# Nanobody variants against Proteus mirabilis Endonuclease V

The target, Endonuclease V: MINTQQLRQEQTEKAQQIILTDQFMAPTYIAGADVGFENSGAVTRAAIVVMHYPSFEIVEYQIARIATLLPYIPGLLSFRECPALLKAWQGIKQKPQLVFVDGQGIAHPRRLGVASHFGLLADIPTIGVAKSRLCGDDKKLDDDVGSTEKLMDKDEQLGWIYRSKKRCKPLYISPGYKVSMESALAWVKRCINGYRLPEPTRWADGIASNRRLFEQLNKNKL

The starting nanobody, numbered sequentially like the target: ELQLVESGGGLVQAGGSLTVSCAASGSTSGIYLMGWSRQAPGKERELVAEIAMAGNTLYADTVKGRFTISRDNAKNTLYLQMNSLKPEDTAMYYCAALSMGRGGGRGRFYWGQGTQVTVSG

Computed backbone of the complex, before any changes:
Amino acid sequence: MINTQQLRQEQTEKAQQIILTDQFMAPTYIAGADVGFENSGAVTRAAIVVMHYPSFEIVEYQIARIATLLPYIPGLLSFRECPALLKAWQGIKQKPQLVFVDGQGIAHPRRLGVASHFGLLADIPTIGVAKSRLCGDDKKLDDDVGSTEKLMDKDEQLGWIYRSKKRCKPLYISPGYKVSMESALAWVKRCINGYRLPEPTRWADGIASNRRLFEQLNKNKL
Amino acid sequence: ELQLVESGGGLVQAGGSLTVSCAASGSTSGIYLMGWSRQAPGKERELVAEIAMAGNTLYADTVKGRFTISRDNAKNTLYLQMNSLKPEDTAMYYCAALSMGRGGGRGRFYWGQGTQVTVSG
């Protein structure tokens, strides 16, 4: 039997250890991290893709698979995802200085989304780049690229709502671990290259699905 | 720190059975996944079986139907029951555990030193 109260308590305790000041310098290597599910959810697959900055050339990647630990429970998703991320992380030889994680950082009911959880466990600076809002006040954003609003929960800023590409849903950006509020937005902006997702998470998303980016790596590397 | 100690390896004839065990001690409250991997001479380490804290299991295709993984949570002991053993199952068997740390500990995989299983005939 899953003890969800115990898991929520663990999230609250770990959230007290989250650091929101920049603990990295001018990164030469950055990475994206993403998680998918296979075999009707029975297998959790993670991808971590390390690239050089500012060229975005792929240096290495790791794909890891693990038995899915939990059924889907809203707010507890990182307990499904972090095991696979840690397995993939174990295999990375060129450790990046900053990781963009497809998911929430502190923009979470207990301030421990997957980017924060993984960052704490691996002791690495992380930024959460989520495709949808989990918590905080939703705000309408102009369709113009660069449109930005603070993602707020009462008087607390959780992150940013950012329009990275016209006619696409905005990104929900939050610091994960060892990254400041301002740096979370700034680094996502530095890594946008004509697509909705910043390059690190775009590549991780593609490689986690295995098919499209594998073909790109083999045929048209620029 | 979490420590893992395997036992129960040995020599067995093809078609036979063997159970290997792994005792976990130290910081065991943060263990979310345990499993067995194996490494034959000249080959890379490969997954054999995993069991999650909720009881979900995953087996390598090469052992499915022959091996059974189980865990005694009260004793923090992992088991692998191996039936219908083949010479190809000869390997060093390693216990692994994923800790996602309580009280500020880091998340990492821990490994035992291994127990040798040799299948003859």
């Amino acid at each position: 039997m899953i003890n969800t109260q115990q898991l929520r308590q663990e999230q609250t305790e770990k959230a007290q250890q989250i650091i929101l000041t920049d603990q990295f310098m001018a990164p030469t290597y950055i990475a994206g991290a993403d998680v998918g599910f296979e075999n009707s959810g029975a297998v959790t697959r993670a991808a971590i893709v390390v690239m050089h900055y500012p060229s975005f050339e792929i240096v290495e990647y790791q794909i890891a698979r693990i038995a899915t630990l939990l059924p889907y429970i809203p707010g507890l998703l990182s307990f499904r995802e972090c095991p696979a991320l840690l397995k993939a992380w174990q295999g990375i030889k060129q450790k990046p200085q900053l990781v963009f994680v497809d998911g929430q950082g502190i923009a979470h009911p207990r301030r421990l989304g997957v980017a924060s959880h993984f960052g704490l466990l691996a002791d690495i600076p992380t930024i959460g780049v989520a495709k949808s809002r989990l918590c905080g006040d939703d705000k309408k954003l102009d369709d113009d690229v660069g449109s930005t609003e603070k993602l707020m929960d009462k008087d607390e800023q959780l992150g940013w709502i950012y329009r990275s590409k016209k006619r696409c849903k905005p990104l929900y950006i939050s610091p994960g671990y060892k990254v400041s509020m301002e740096s979370a937005l700034a680094w996502v902006k530095r890594c946008i290259n004509g697509y909705r997702l910043p390059e690190p998470t775009r590549w991780a998303d593609g490689i986690a699905s295995n098919r499209r980016l594998f073909e790109q790596l083999n045929k048209n590397k620029l | 720190e979490l420590q893992l100690v395997e036992s129960g390896g040995g020599l067995v004839q093809a078609g036979g059975s063997l159970t290997v065990s792994c005792a976990a001690s130290g910081s065991t409250s943060g263990i979310y996944l345990m499993g067995w991997s194996r490494q034959a001479p000249g080959k890379e380490r490969e997954l054999v079986a995993e069991i999650a804290m909720a009881g979900n299991t995953l087996y390598a295709d090469t052992v499915k139907g022959r091996f059974t993984i189980s865990r005694d949570n009260a004793k923090n002991t992992l088991y692998l029951q191996m039936n219908s053993l083949k010479p190809e199952d000869t390997a060093m068997y390693y216990c692994a555990a994923l800790s996602m740390g309580r009280g500020g500990g880091r998340g990492r995989f821990y490994w035992g030193q291994g127990t040798q299983v040799t299948v003859s005939g």

All structures here are computed, so read every binding effect as a prediction rather than a measurement.

## L58W

With L58W, the binder ends up with about the same predicted binding as the starting design, our first baseline. In CDR2, Leu58 rests against target strand residues Ile66 and Ala67. Tryptophan is larger but keeps only Ala67, while binder Tyr32 changes partners. Leucine stays.

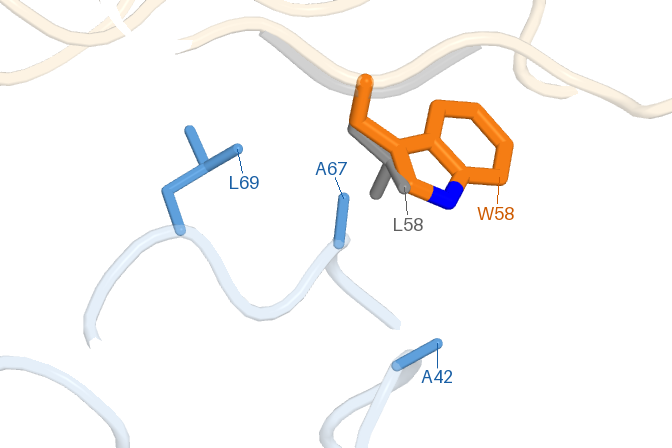
L58W near target Ala42, Ala67 and Leu69, with the old side chain overlaid in gray, the new one in orange and target residues in blue. Dashes in these pictures mark polar contacts in a single prediction; a bond that most other predictions lack is treated as absent in the text.

## L58T

Following L58T, predicted binding is reduced. The shorter threonine loses target Ile66, and binder Glu50 loses both its salt bridge to target Lys87 and its hydrogen bond to the Ala67 backbone. Since tryptophan gives up Ile66 without penalty, the Glu50 losses are the likelier cause. The change is dropped.

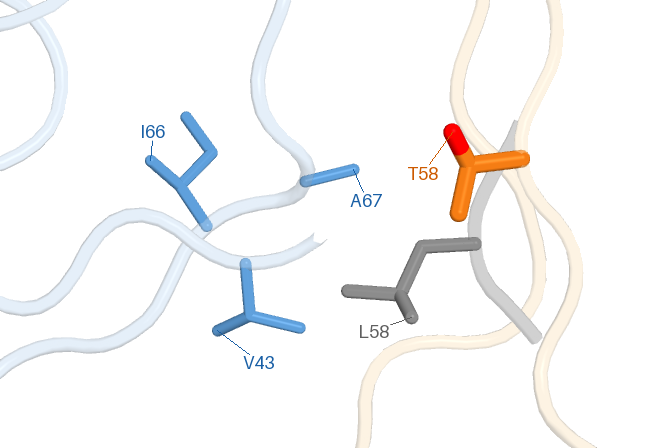
L58T beside target Val43, Ile66 and Ala67.

## M100L+R106Y

If the binder acquires M100L+R106Y, the modeled complex is about as stable as before. In CDR3, Met100 contacts target Pro83 and Leu121, and its backbone hydrogen-bonds to Lys14. Binder Arg106 pairs with target Asp123 and bonds to the Leu120 backbone.

The variant sits differently, with Leu100 against target Leu69 and Phe79, and Tyr106 against target Pro83, Leu86 and Leu121. New hydrophobic contacts may offset lost polar ones. Neither change is kept.

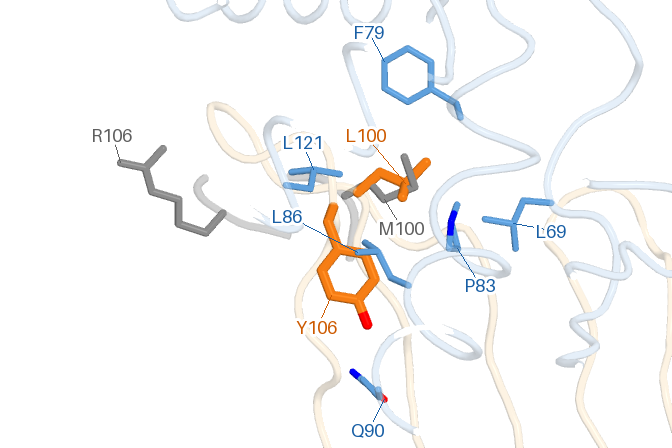
M100L+R106Y, old binder overlaid, among target Leu69, Phe79, Pro83, Leu86 and Leu121.

## M100D

With M100D included, the binder is predicted to fall far below the baseline. No reliable pose emerges, so we reason from the old contacts: a short, charged side chain probably suits target Pro83 and Leu121 poorly, because burying a carboxylate strips away its water. Methionine remains.

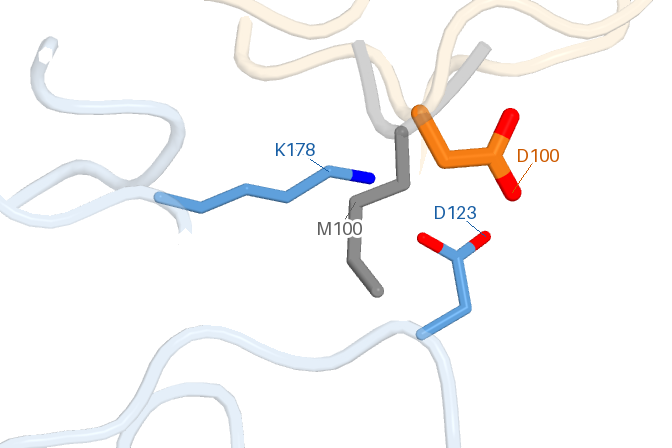
M100D, old binder overlaid, with target Asp123 and Lys178.

## M100F

For the M100F variant, computed affinity declines sharply. The binder's placement is again uncertain, and the change is discarded. Hydrophobicity alone seems insufficient here: a rigid ring may not fit where flexible methionine does.

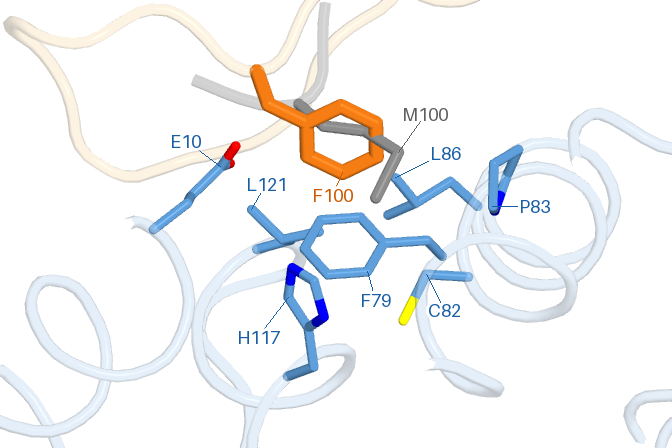
M100F with target Phe79, Pro83, Leu86 and Leu121.

## A54I

Adding A54I is expected to make little difference to binding. Ala54 in CDR2 only grazes target Ile2 and Leu69. Isoleucine contacts both, along with Leu70 and Pro71, while binder Leu98 loses target Leu86. Extra hydrophobic contact need not bring a net gain, and the baseline stands.

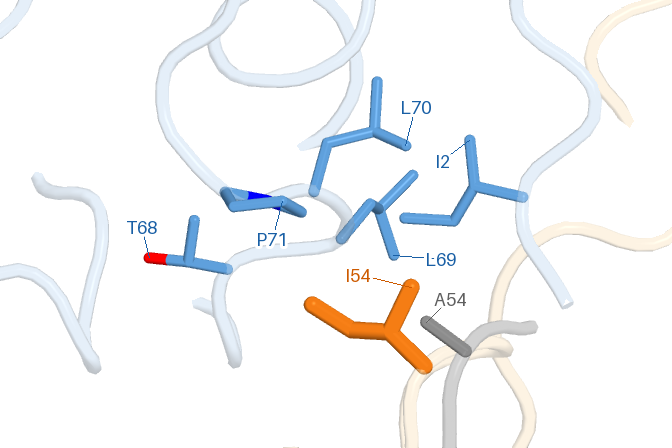
A54I beside target Ile2, Leu69, Leu70 and Pro71.

## R102H

As for R102H, predicted binding ends up much as before. Arg102 in CDR3 forms a salt bridge with target Glu10, whereas histidine merely brushes Lys14. The bridge may contribute little, or new contacts may compensate, including a backbone hydrogen bond from binder Gly103 to target Lys14. Arginine is retained.

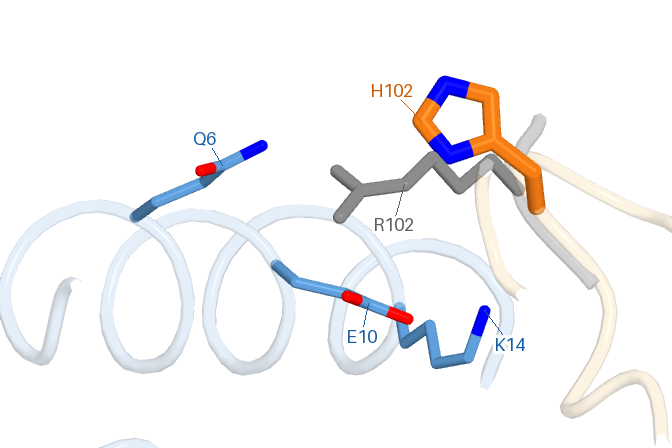
R102H near target Gln6, Glu10 and Lys14.

## L98V

Following L98V, modeled binding is greatly reduced. Leu98 in CDR3 lies against target helix residues Pro83 and Leu86. Valine is shorter and branches nearer the backbone, so it may fail to reach them, though there is no trustworthy pose to check. Leucine stays.

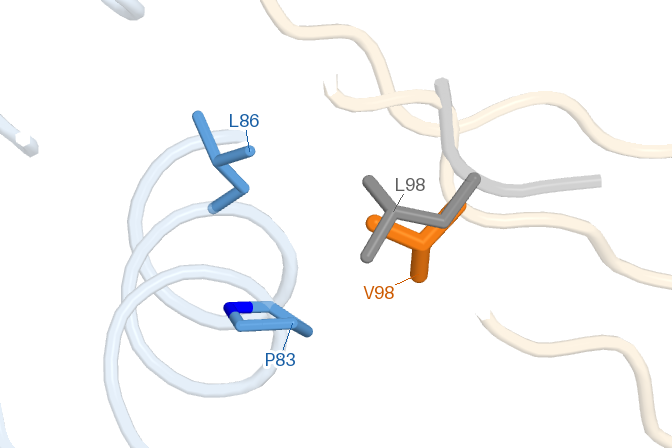
L98V with target Pro83 and Leu86.

## A54N+G104S

Once the binder acquires A54N+G104S, the complex is predicted to be more stable. Where alanine made only glancing contact, Asn54 rests on target Leu69 and hydrogen-bonds to the backbone of Thr68 and Leu69. An amide is a natural partner for a loop's exposed peptide groups.

In CDR3, Gly104 skims target Gln17, and its serine replacement has no consistent partner. The contacts point toward position 54, but neither change is tested alone. The pair becomes the baseline.

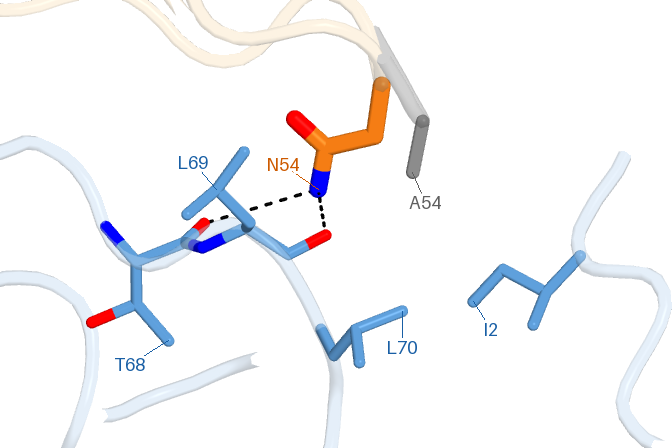
A54N beside target Ile2, Thr68, Leu69 and Leu70.

## R106F

Carrying R106F, the binder is expected to underperform the baseline by a wide margin. Its pose cannot be assigned with confidence. Phenylalanine can supply neither arginine's salt bridge to target Asp123 nor its hydrogen bond to the Leu120 backbone. Those losses plausibly outweigh any relief from removing a positive charge near target Lys178. The change is rejected.

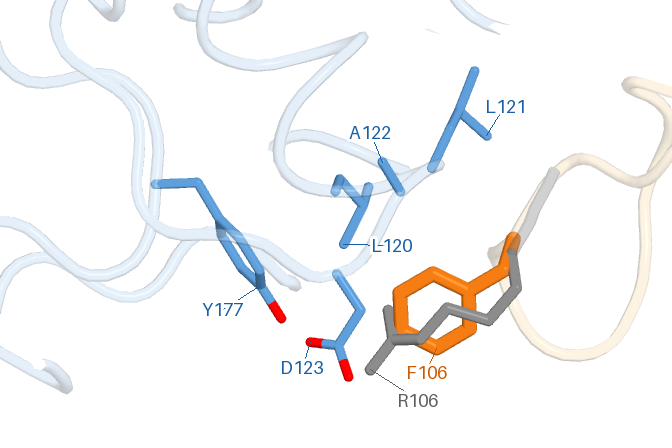
R106F with target Leu120, Leu121, Asp123 and Tyr177.

## G105A

For the G105A variant, predicted affinity improves slightly. Both glycine and alanine at this CDR3 position hardly reach target Leu121, although binder Arg102 gains contact with target Glu10. The local contacts do not explain the gain; alanine may restrict the loop's flexibility. G105A joins the baseline.

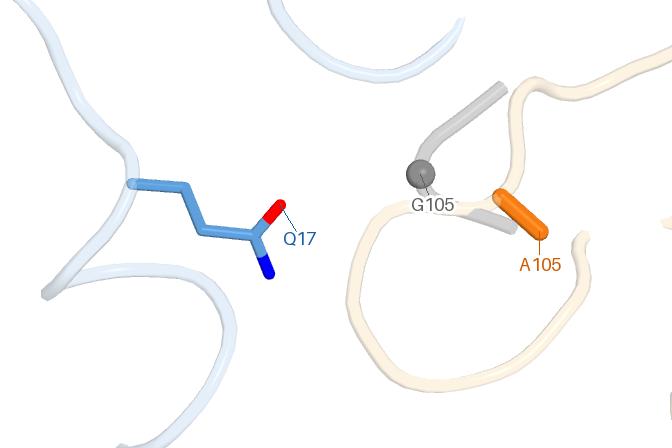
G105A with target Gln17.

## L58Y

Adding L58Y leaves computed binding essentially unchanged. Tyrosine keeps target Ala67 and exchanges Arg65 and Ile66 for Val43. Binder Glu50 loses its salt bridge to target Lys87, while binder Tyr32 gains a hydrogen bond to the target's Phe79 backbone. The trades appear to cancel, and leucine remains.

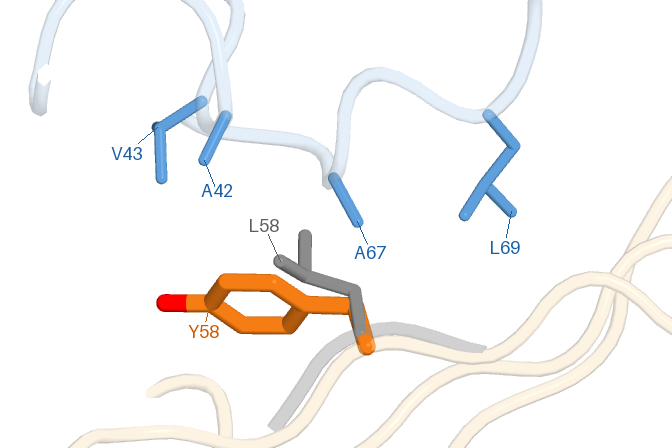
L58Y, old binder overlaid, near target Ala42, Val43, Ala67 and Leu69.

## N54D

With N54D, the binder ends up with better predicted binding. Aspartate gives up asparagine's packing and hydrogen bond with target Leu69 and touches Ile2 instead. Elsewhere, binder Leu58 gains target Val43, binder Phe109 gains target Ile66, and the binder's Met100 backbone bonds to target Lys14.

The benefit may come from these scattered adjustments, and a hydrogen bond from position 54 seems dispensable. N54D is carried forward.

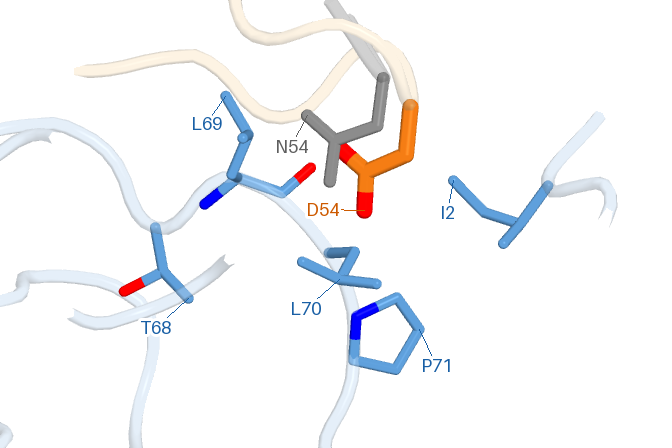
N54D beside target Ile2, Thr68, Leu69 and Pro71.

## A52E

Following A52E, predicted binding is severely reduced, with no dependable pose. Ala52 in CDR2 sits against target Leu69. Glutamate probably brings too much length and charge to this nonpolar contact, so alanine stays.

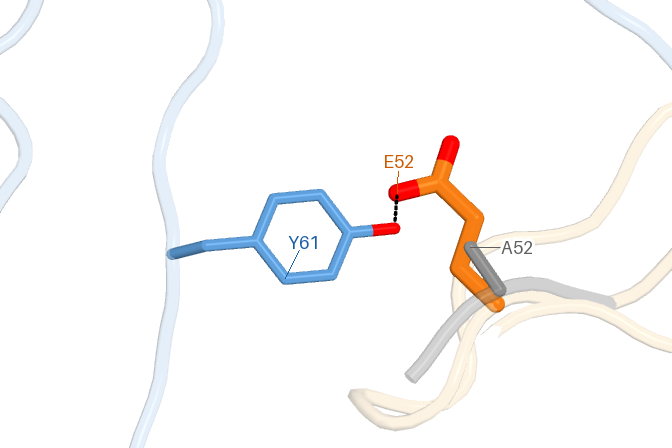
A52E, old binder overlaid, with target Tyr61.

## L58Y+G107A

If the binder takes on L58Y+G107A, the modeled complex is far less stable. Its geometry is unresolved. In the baseline, Leu58 contacts target Val43, Ile66 and Ala67, and Gly107 in CDR3 makes a backbone-to-backbone hydrogen bond with target Leu121.

L58Y alone is neutral on an earlier baseline, so suspicion falls on G107A, whose methyl group could crowd or distort that backbone contact. A joint effect remains possible, and both changes are dropped.

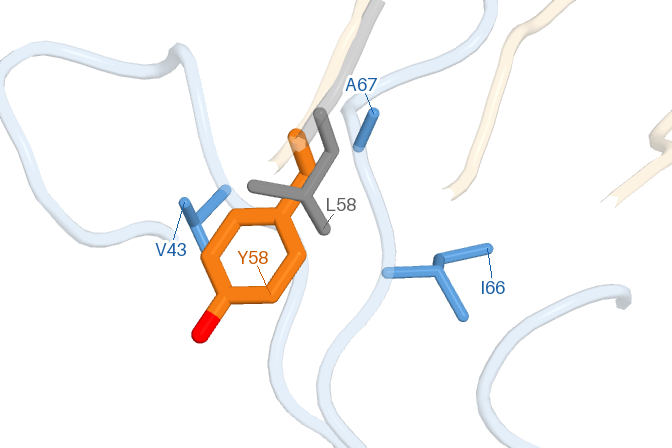
L58Y with target Val43, Ile66 and Ala67.

## A52W+L58K

With A52W+L58K included, the binder is predicted to trail the baseline badly. Trp52 keeps target Leu69 and reaches Pro83. Lys58 loses target Val43 and Ile66, contacting Ala67 and Leu69 and bonding to the Thr68 backbone.

The binder shifts, and its CDR1 residues Tyr32 and Leu33 lose target Leu69 and Ile66, respectively. Added bulk, added charge or both may be responsible. Neither change is kept.

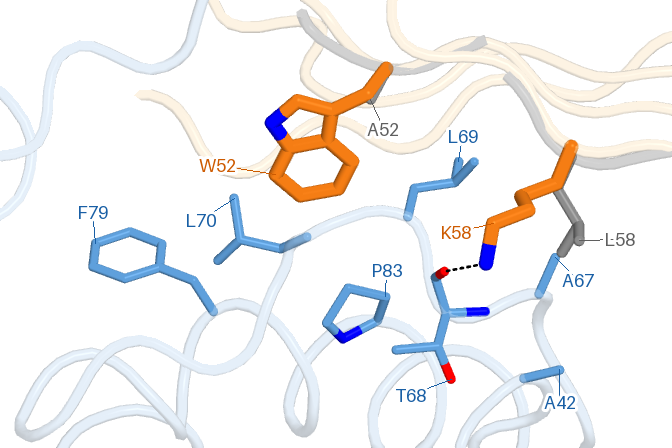
A52W+L58K, old binder overlaid, among target Ala67, Thr68, Leu69 and Pro83.

## The resulting design

The best design carries A54D+G104S+G105A and is predicted to bind far better than the start: ELQLVESGGGLVQAGGSLTVSCAASGSTSGIYLMGWSRQAPGKERELVAEIAMDGNTLYADTVKGRFTISRDNAKNTLYLQMNSLKPEDTAMYYCAALSMGRGSARGRFYWGQGTQVTVSG

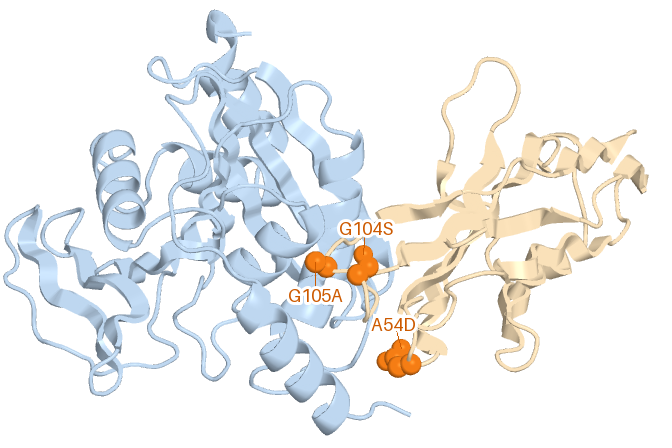
The final complex, with the target in pale blue, the binder in pale orange and the A54D+G104S+G105A side chains as orange spheres.

## What this target wants from a binder

The predictions favor well-fitted nonpolar side chains in CDR3: Leu98 on target Pro83, Met100 on target Pro83 and Leu121, and the untested Phe109 on target Ile66 and Leu86. Beside them, they favor Arg106 paired with target Asp123, and probably Gly107 against the target backbone.

Along target residues 66 to 69, the models favor a small residue at binder position 52 and leucine at 58, where aromatic replacements alone are tolerated. Binder Tyr32, Leu33, Glu50 and Asn56 also contact this stretch, but are never varied. The gains come from positions that start with little contact: aspartate at 54 and, slightly, alanine at 105, with the contribution of Ser104 unknown.

The predictions argue against shortening binder Leu98 or Leu58, placing aspartate or phenylalanine at 100, phenylalanine at 106 or glutamate at 52, and against the pairs L58Y+G107A and A52W+L58K.